The starting design was a nanobody raised in silico against a MobA/VirD2-like nuclease domain-containing protein from Pseudomonadota. It lay across a loop of the target and the helix that follows, using framework residues as well as its CDRs. Structures and changes in binding all came from computation, not measurement.

Target: MIIIASQRGGAAKLAAHLLNDRDNDHVELHEVSGFLSDTLDGALQEARAQSMGTRCDQYLFSVSLNPPETEKVDISVFEQAISRIEERMHLQDQPRVIVFHEKEGRRHAHCVWSRIDTKAMKAVNLPV

Starting nanobody: QVQLQESGGGLVQAGGSLRLSCAASGYIRSIKYTGWYRQAPGKEREFVAAITWEGGTYYADSVKGRFTISRDNAKNTVYLQMNSLKPEDTAVYYCAALMRGGRSLRYWGQGTQVTVSS

Folding the sequences together gives this model.
Amino acid sequence: MIIIASQRGGAAKLAAHLLNDRDNDHVELHEVSGFLSDTLDGALQEARAQSMGTRCDQYLFSVSLNPPETEKVDISVFEQAISRIEERMHLQDQPRVIVFHEKEGRRHAHCVWSRIDTKAMKAVNLPV
Amino acid sequence: QVQLQESGGGLVQAGGSLRLSCAASGYIRSIKYTGWYRQAPGKEREFVAAITWEGGTYYADSVKGRFTISRDNAKNTVYLQMNSLKPEDTAVYYCAALMRGGRSLRYWGQGTQVTVSS
Repeated sequence: MIIIASQRGGAAKLAAHLLNDRDNDHVELHEVSGFLSDTLDGALQEARAQSMGTRCDQYLFSVSLNPPETEKVDISVFEQAISRIEERMHLQDQPRVIVFHEKEGRRHAHCVWSRIDTKAMKAVNLPV
Repeated sequence: QVQLQESGGGLVQAGGSLRLSCAASGYIRSIKYTGWYRQAPGKEREFVAAITWEGGTYYADSVKGRFTISRDNAKNTVYLQMNSLKPEDTAVYYCAALMRGGRSLRYWGQGTQVTVSS
């Protein structure tokens, strides 16, 4: 499984990209958790709003999980991988969204965490 | 185990003001934050504003500078003061609360209609 990760801002641009079904047969919003909003746009705008009380410009941690073309991967495998990344990056207490994209029977996942700790009003430091 | 009751919606002219109220009851000390989202006909629900237990406030860009969220702890009530209202603010406004300890445990009110006429 190929995993691509980045720290970023640009909540509206990312939401539009993740909901784009032009190049995919199916787009599924699988989870919106830790946000008041229950939509992708609302959740990512919420994360941006939280960041404005901090000095953090790259207030999102974005991950794509891309299995080999020859494998059909169950949703549970993606969820386990996301949980391991989350634990490694110290993001267990952070809000997140999970989107699945499917093309020609192959599924890949996107997970985006907010990096803003709203209790401390500062960014969560990600380990190297 | 948390109940939320909205009030204060109605019809208002553009440029006018309204104040929405969200009264909370039940296990309210377990609330992480309370806020508002809205849904216009034919659109996705969108985030409006939130207030944390610690008193931090957050606003969507479309309402920042016009809307103010606040809390009266004695009444367990969260308010949304909406000033300089525009027709684009027309929507059903929902109060929501996110609980501590649960990643997806949310409670919603039933919604209150806000209509801004030109």

Numbering runs sequentially along each chain. In CDR3, L98, R103 and R106 met the target's V32 to S37 stretch, as did Y33 of CDR1. Framework F47 and CDR2's Y58 rested on the helix around target A49, while framework R45 and D61 formed salt bridges with target D38 and R48.

The first mutant was E54Y+Y58L, both in CDR2. E54 had packed against target K119, and Y58 against A49, Q50, T118 and M121. The pair rendered the binder less potent in the prediction. Y54 still met K119, but L58 kept only Q50. Leucine may have covered too little of the patch, though the two mutations were not separated.

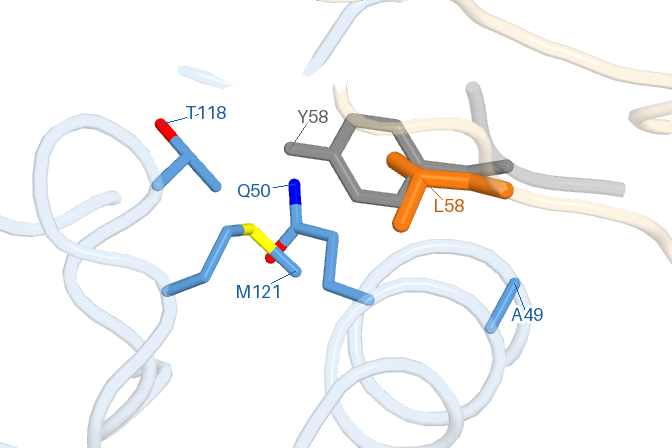
Y58L beside target A49, Q50, T118 and M121, with the old side chain gray, the new one orange and target residues blue. The close-ups each come from a single predicted structure, whose polar contacts are dashed; a bond that most other predictions lack is treated as absent in the text.

L98E changed the CDR3 leucine that lay against target G34. What it did, basically, was reduce predicted binding by a wide margin. The mutant could not be placed reliably on the target. Presumably a carboxylate was costly to bury where a nonpolar side chain had sat.

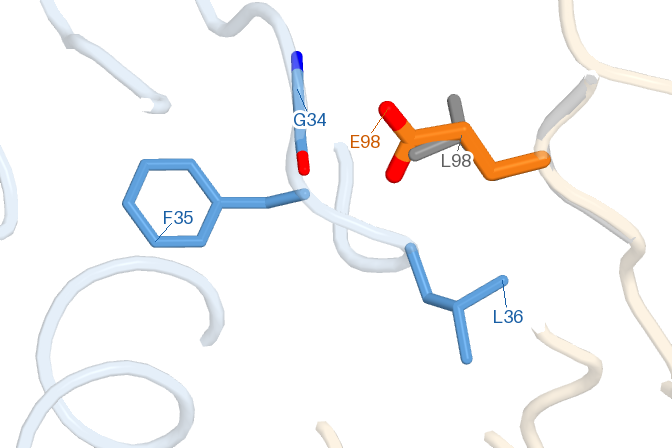
L98E laid onto the earlier pose, near target G34, F35 and L36.

Y58F removed the hydroxyl from the ring touching target A49, Q50, T118 and M121. With it, the binder was expected to bind more tightly, and this became the incumbent. F58 stayed on A49 and Q50, while binder L98 gained target F35 and L36, and R106 also packed on L36. The hydroxyl had shown no hydrogen bond to the target, so dropping it may have let the interface settle closer.

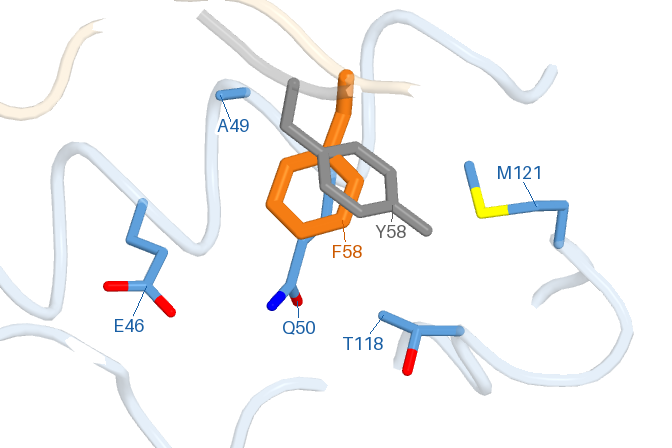
Y58F among target E46, A49, Q50, T118 and M121.

L98M replaced a leucine that now touched target G34, F35 and L36. It rendered the binder less potent, as modelled. Methionine reached the same residues; binder Y33 gained a hydrogen bond to the G34 backbone, and S104 lost its bond to target V32. The contacts explain little, but branched, less flexible leucine may simply have fitted better.

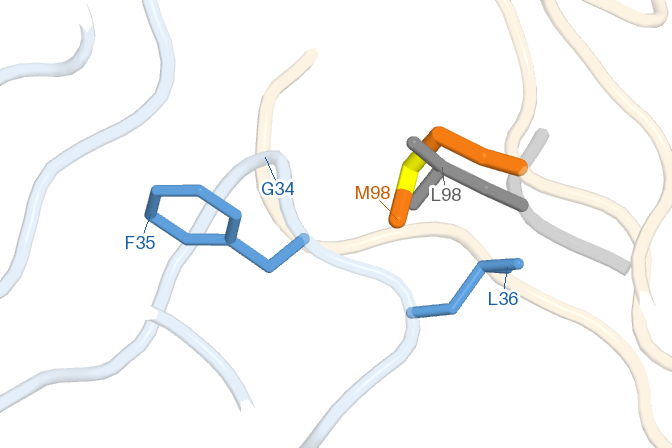
L98M against target G34, F35 and L36.

F58N+R106Q altered both sides of the interface. F58 had lain on target A49 and Q50. R106 had hydrogen-bonded to the backbone of target V32, F35, L36 and S37, and packed along L36 to D38. The computed effect was to reduce binding sharply, and no dependable pose emerged. Losing either the ring or the positive charge could have been responsible.

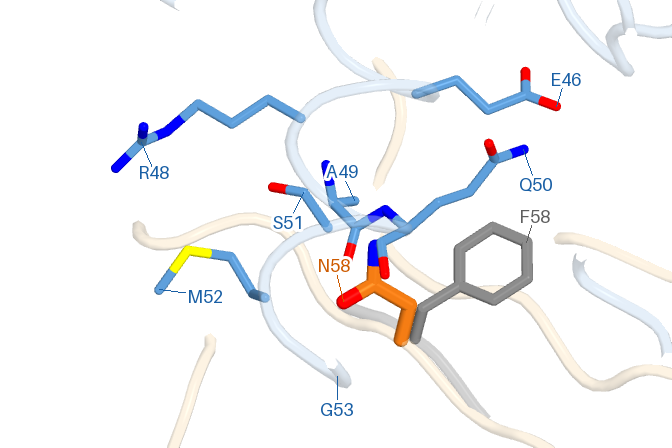
F58N laid onto the earlier pose, beside target E46 and R48 through G53.

K32I+G35T changed CDR1, where K32 had grazed target D93 and T118, and G35 had grazed L36. With these, the binder was expected to bind much less tightly. I32 packed on T118 and M121, and T35 found no lasting partner. The pose shifted: binder Y33 gained target A49 and Q50, but R45 lost its salt bridge to D38 and F47 left E46. The new packing apparently did not repay the displacement, whichever mutation caused it.

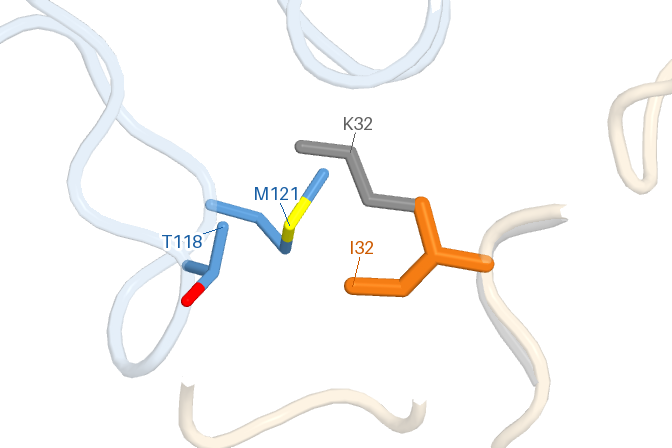
K32I near target T118 and M121, with the old binder laid onto the new pose.

S104D replaced a CDR3 serine that hydrogen-bonded to the backbone of target V32. It rendered the binder neither more nor less potent in the prediction. D104 only brushed target S33, which suggested that the serine's bond was dispensable.

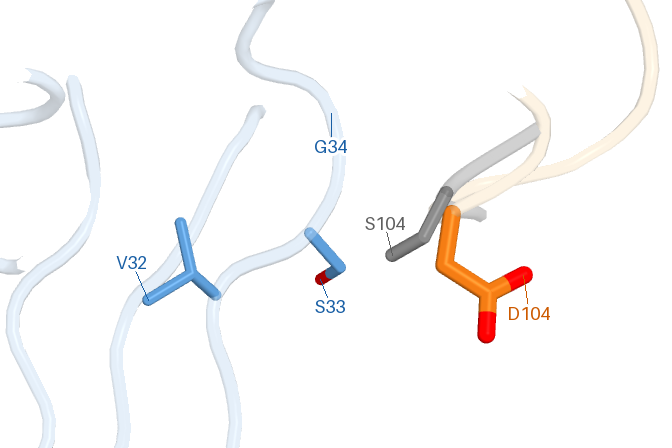
S104D beside target V32, S33 and G34.

R106M changed only the arginine that bonded to the backbone of target V32 and F35 to S37. What it did was greatly reduce predicted binding. M106 merely packed on L36, and binder L98 and S104 lost their contacts with target L36 and V32. Methionine is long but uncharged and has no side-chain donor for backbone carbonyls, so the arginine's tip was probably what counted.

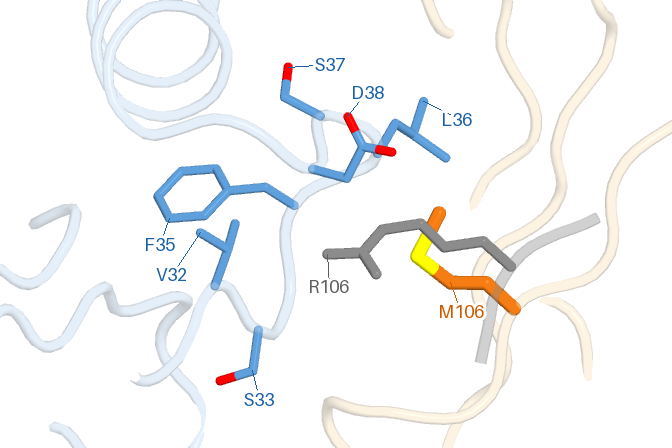
R106M beside target V32, S33 and F35 through D38.

Y33F took the hydroxyl off a CDR1 tyrosine that, in the incumbent, packed on target L36 and E46 and hydrogen-bonded to E46 and Q50. The binder was expected to bind about as tightly as before. F33 touched T118 instead, and binder R106 stopped packing on L36. The tyrosine's bonds may have been worth little more than the water they displaced.

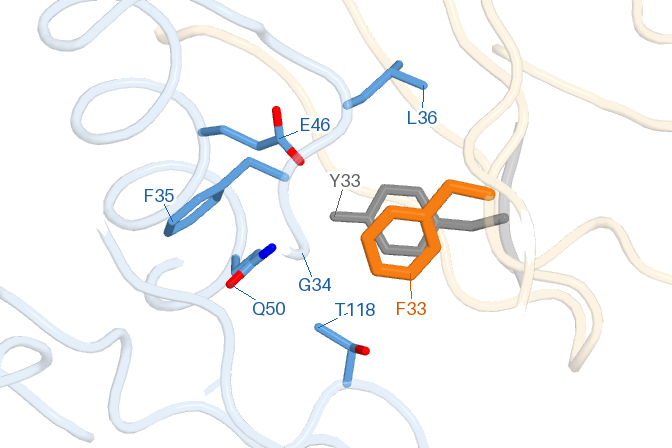
Y33F with target G34, F35, L36, E46, Q50 and T118.

F58S shrank the ring on target A49 and Q50 to a small polar group. This rendered the binder far less potent in the model. Serine still touched both, but binder R45 lost its bridge to D38, and L98 came away from F35 and L36. The ring's bulk probably helped seat the whole nanobody, which also fitted the earlier leucine and asparagine mutants.

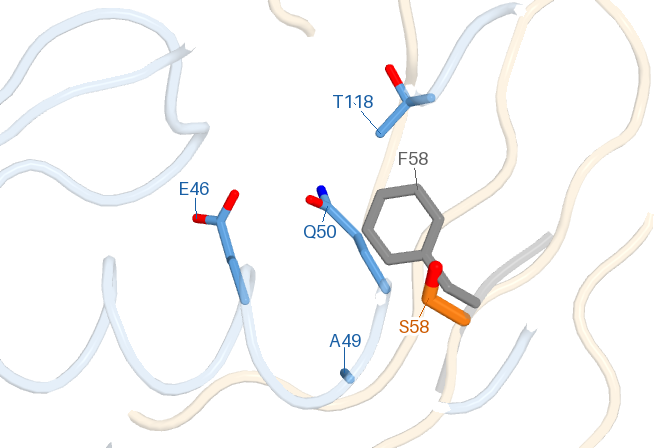
F58S near target E46, A49, Q50 and T118.

S104R put a positive charge in place of the serine bonded to target V32. What it did, basically, was leave predicted binding as it was. R104 packed on target E31 and formed a salt bridge with it. Meanwhile, binder R45 lost D38, L98 lost L36, and R106 lost its bond to S37. Gains and losses may have cancelled, and neither charge had helped here.

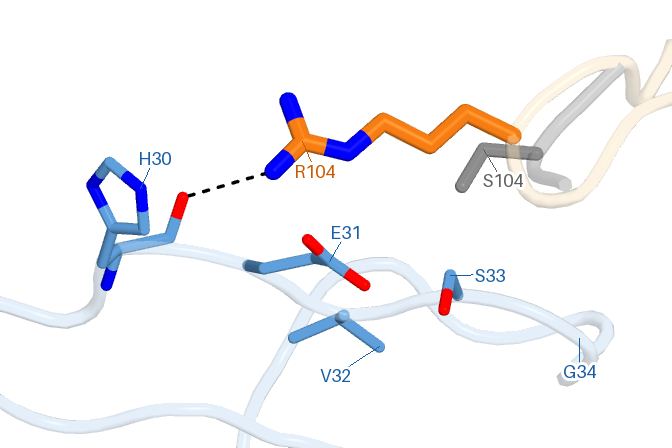
S104R alongside target H30 through G34.

A97V enlarged a CDR3 alanine that only skimmed target L36. With it, the binder was expected to bind just as tightly. Valine made equally little contact, so the extra methyls seemingly found nothing useful to cover.

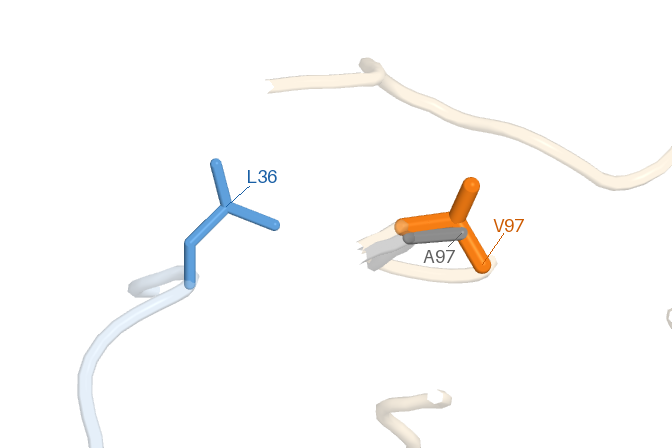
A97V near target L36.

R106K swapped the arginine on the backbone of target V32 and F35 to S37 for the other long cation. It rendered the binder neither more nor less potent, as computed. K106 kept the bonds to F35, L36 and S37 and bridged to D38, while binder R45 lost that bridge, L98 lost F35 and S104 lost V32. Set beside methionine, lysine suggested that the site needed a positively charged hydrogen-bond donor.

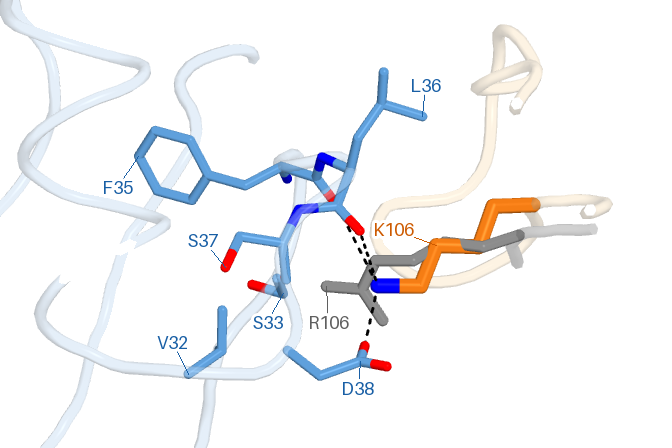
R106K beside target V32, S33 and F35 through D38.

Y33M+G56N combined mutations in CDR1 and CDR2. Y33 had touched target L36, E46 and Q50, while G56 had no consistent contact. The predicted effect was to boost binding, and this mutant, still carrying Y58F, became the incumbent. M33 packed on L36, and N56 hydrogen-bonded to the backbone of T118 and K119 and packed on M121. Binder Y37 gained target G42 and R106 packed on V32, though Y37 and L98 left L36. The asparagine's new hold was a plausible cause, but neither mutation was tested alone.

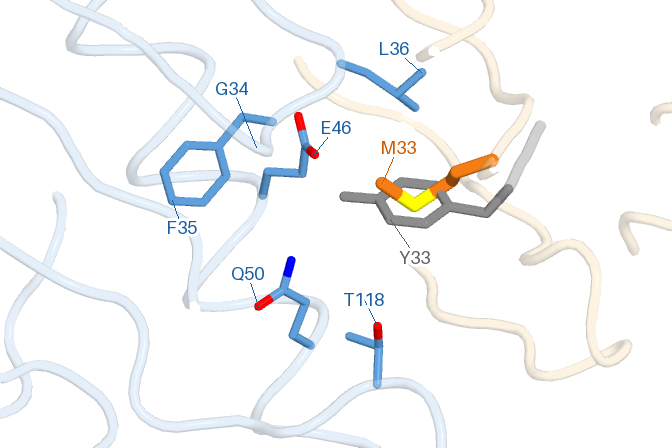
Y33M with target G34, F35, L36, E46, Q50 and T118.

M33V shortened the methionine resting on target L36. The binder was expected to bind about as tightly as the incumbent. V33 scarcely reached L36, but binder Y37 regained it, perhaps compensating. As with phenylalanine, position 33 seemed tolerant.

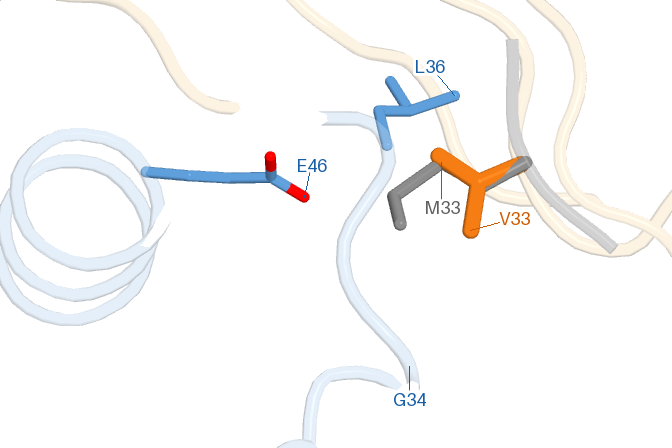
M33V near target G34, L36 and E46.

A96F+R106H changed both ends of CDR3. A96 had just grazed target L36, while R106 bonded to the loop backbone and packed on V32, S37 and D38. The pair rendered the binder far less potent in the prediction, with no trustworthy pose. Histidine is shorter and mostly neutral, so it probably could not replace arginine, but phenylalanine may also have crowded the site.

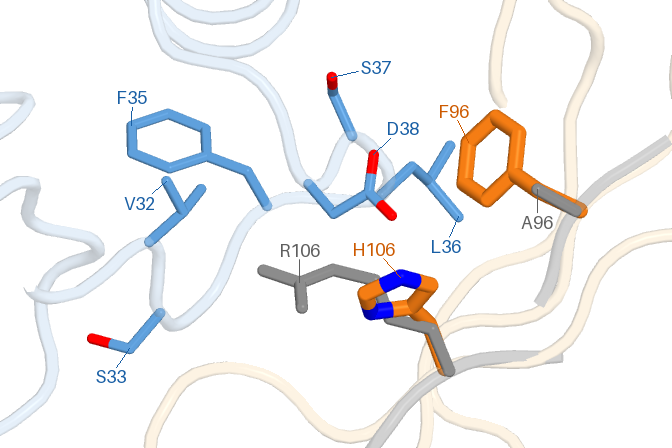
A96F+R106H laid onto the earlier pose, near target V32, S33 and F35 through D38.

The best design overall was Y33M+G56N+Y58F. It had a confidently modelled interface and was predicted to bind far better than the start.

Final nanobody: QVQLQESGGGLVQAGGSLRLSCAASGYIRSIKMTGWYRQAPGKEREFVAAITWEGNTFYADSVKGRFTISRDNAKNTVYLQMNSLKPEDTAVYYCAALMRGGRSLRYWGQGTQVTVSS

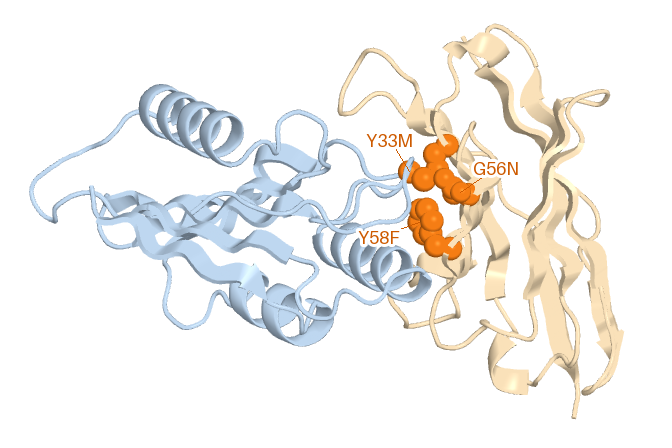
The final complex, with the target pale blue, the binder pale orange and side chains that differ from the start as orange spheres.

For this target, the predictions favored a binder that held both the V32 to D38 stretch and the helix after it. Position 106 needed arginine or lysine to bond with the loop backbone. Position 98 preferred leucine against target G34 and F35, and position 58 preferred phenylalanine over target A49 and Q50. Asparagine at 56 reached the backbone of target T118 and K119, although its benefit was seen only together with Y33M. Framework Y37 and F47 on the helix, and the salt bridges from R45 and D61, completed the interface but were never mutated.

Positions 33, 97 and 104 accepted the single mutations tried, without gain. The predictions argued against an acid at 98, a small polar residue at 58, an uncharged residue at 106, and the K32I+G35T pair that moved the nanobody out of its pose.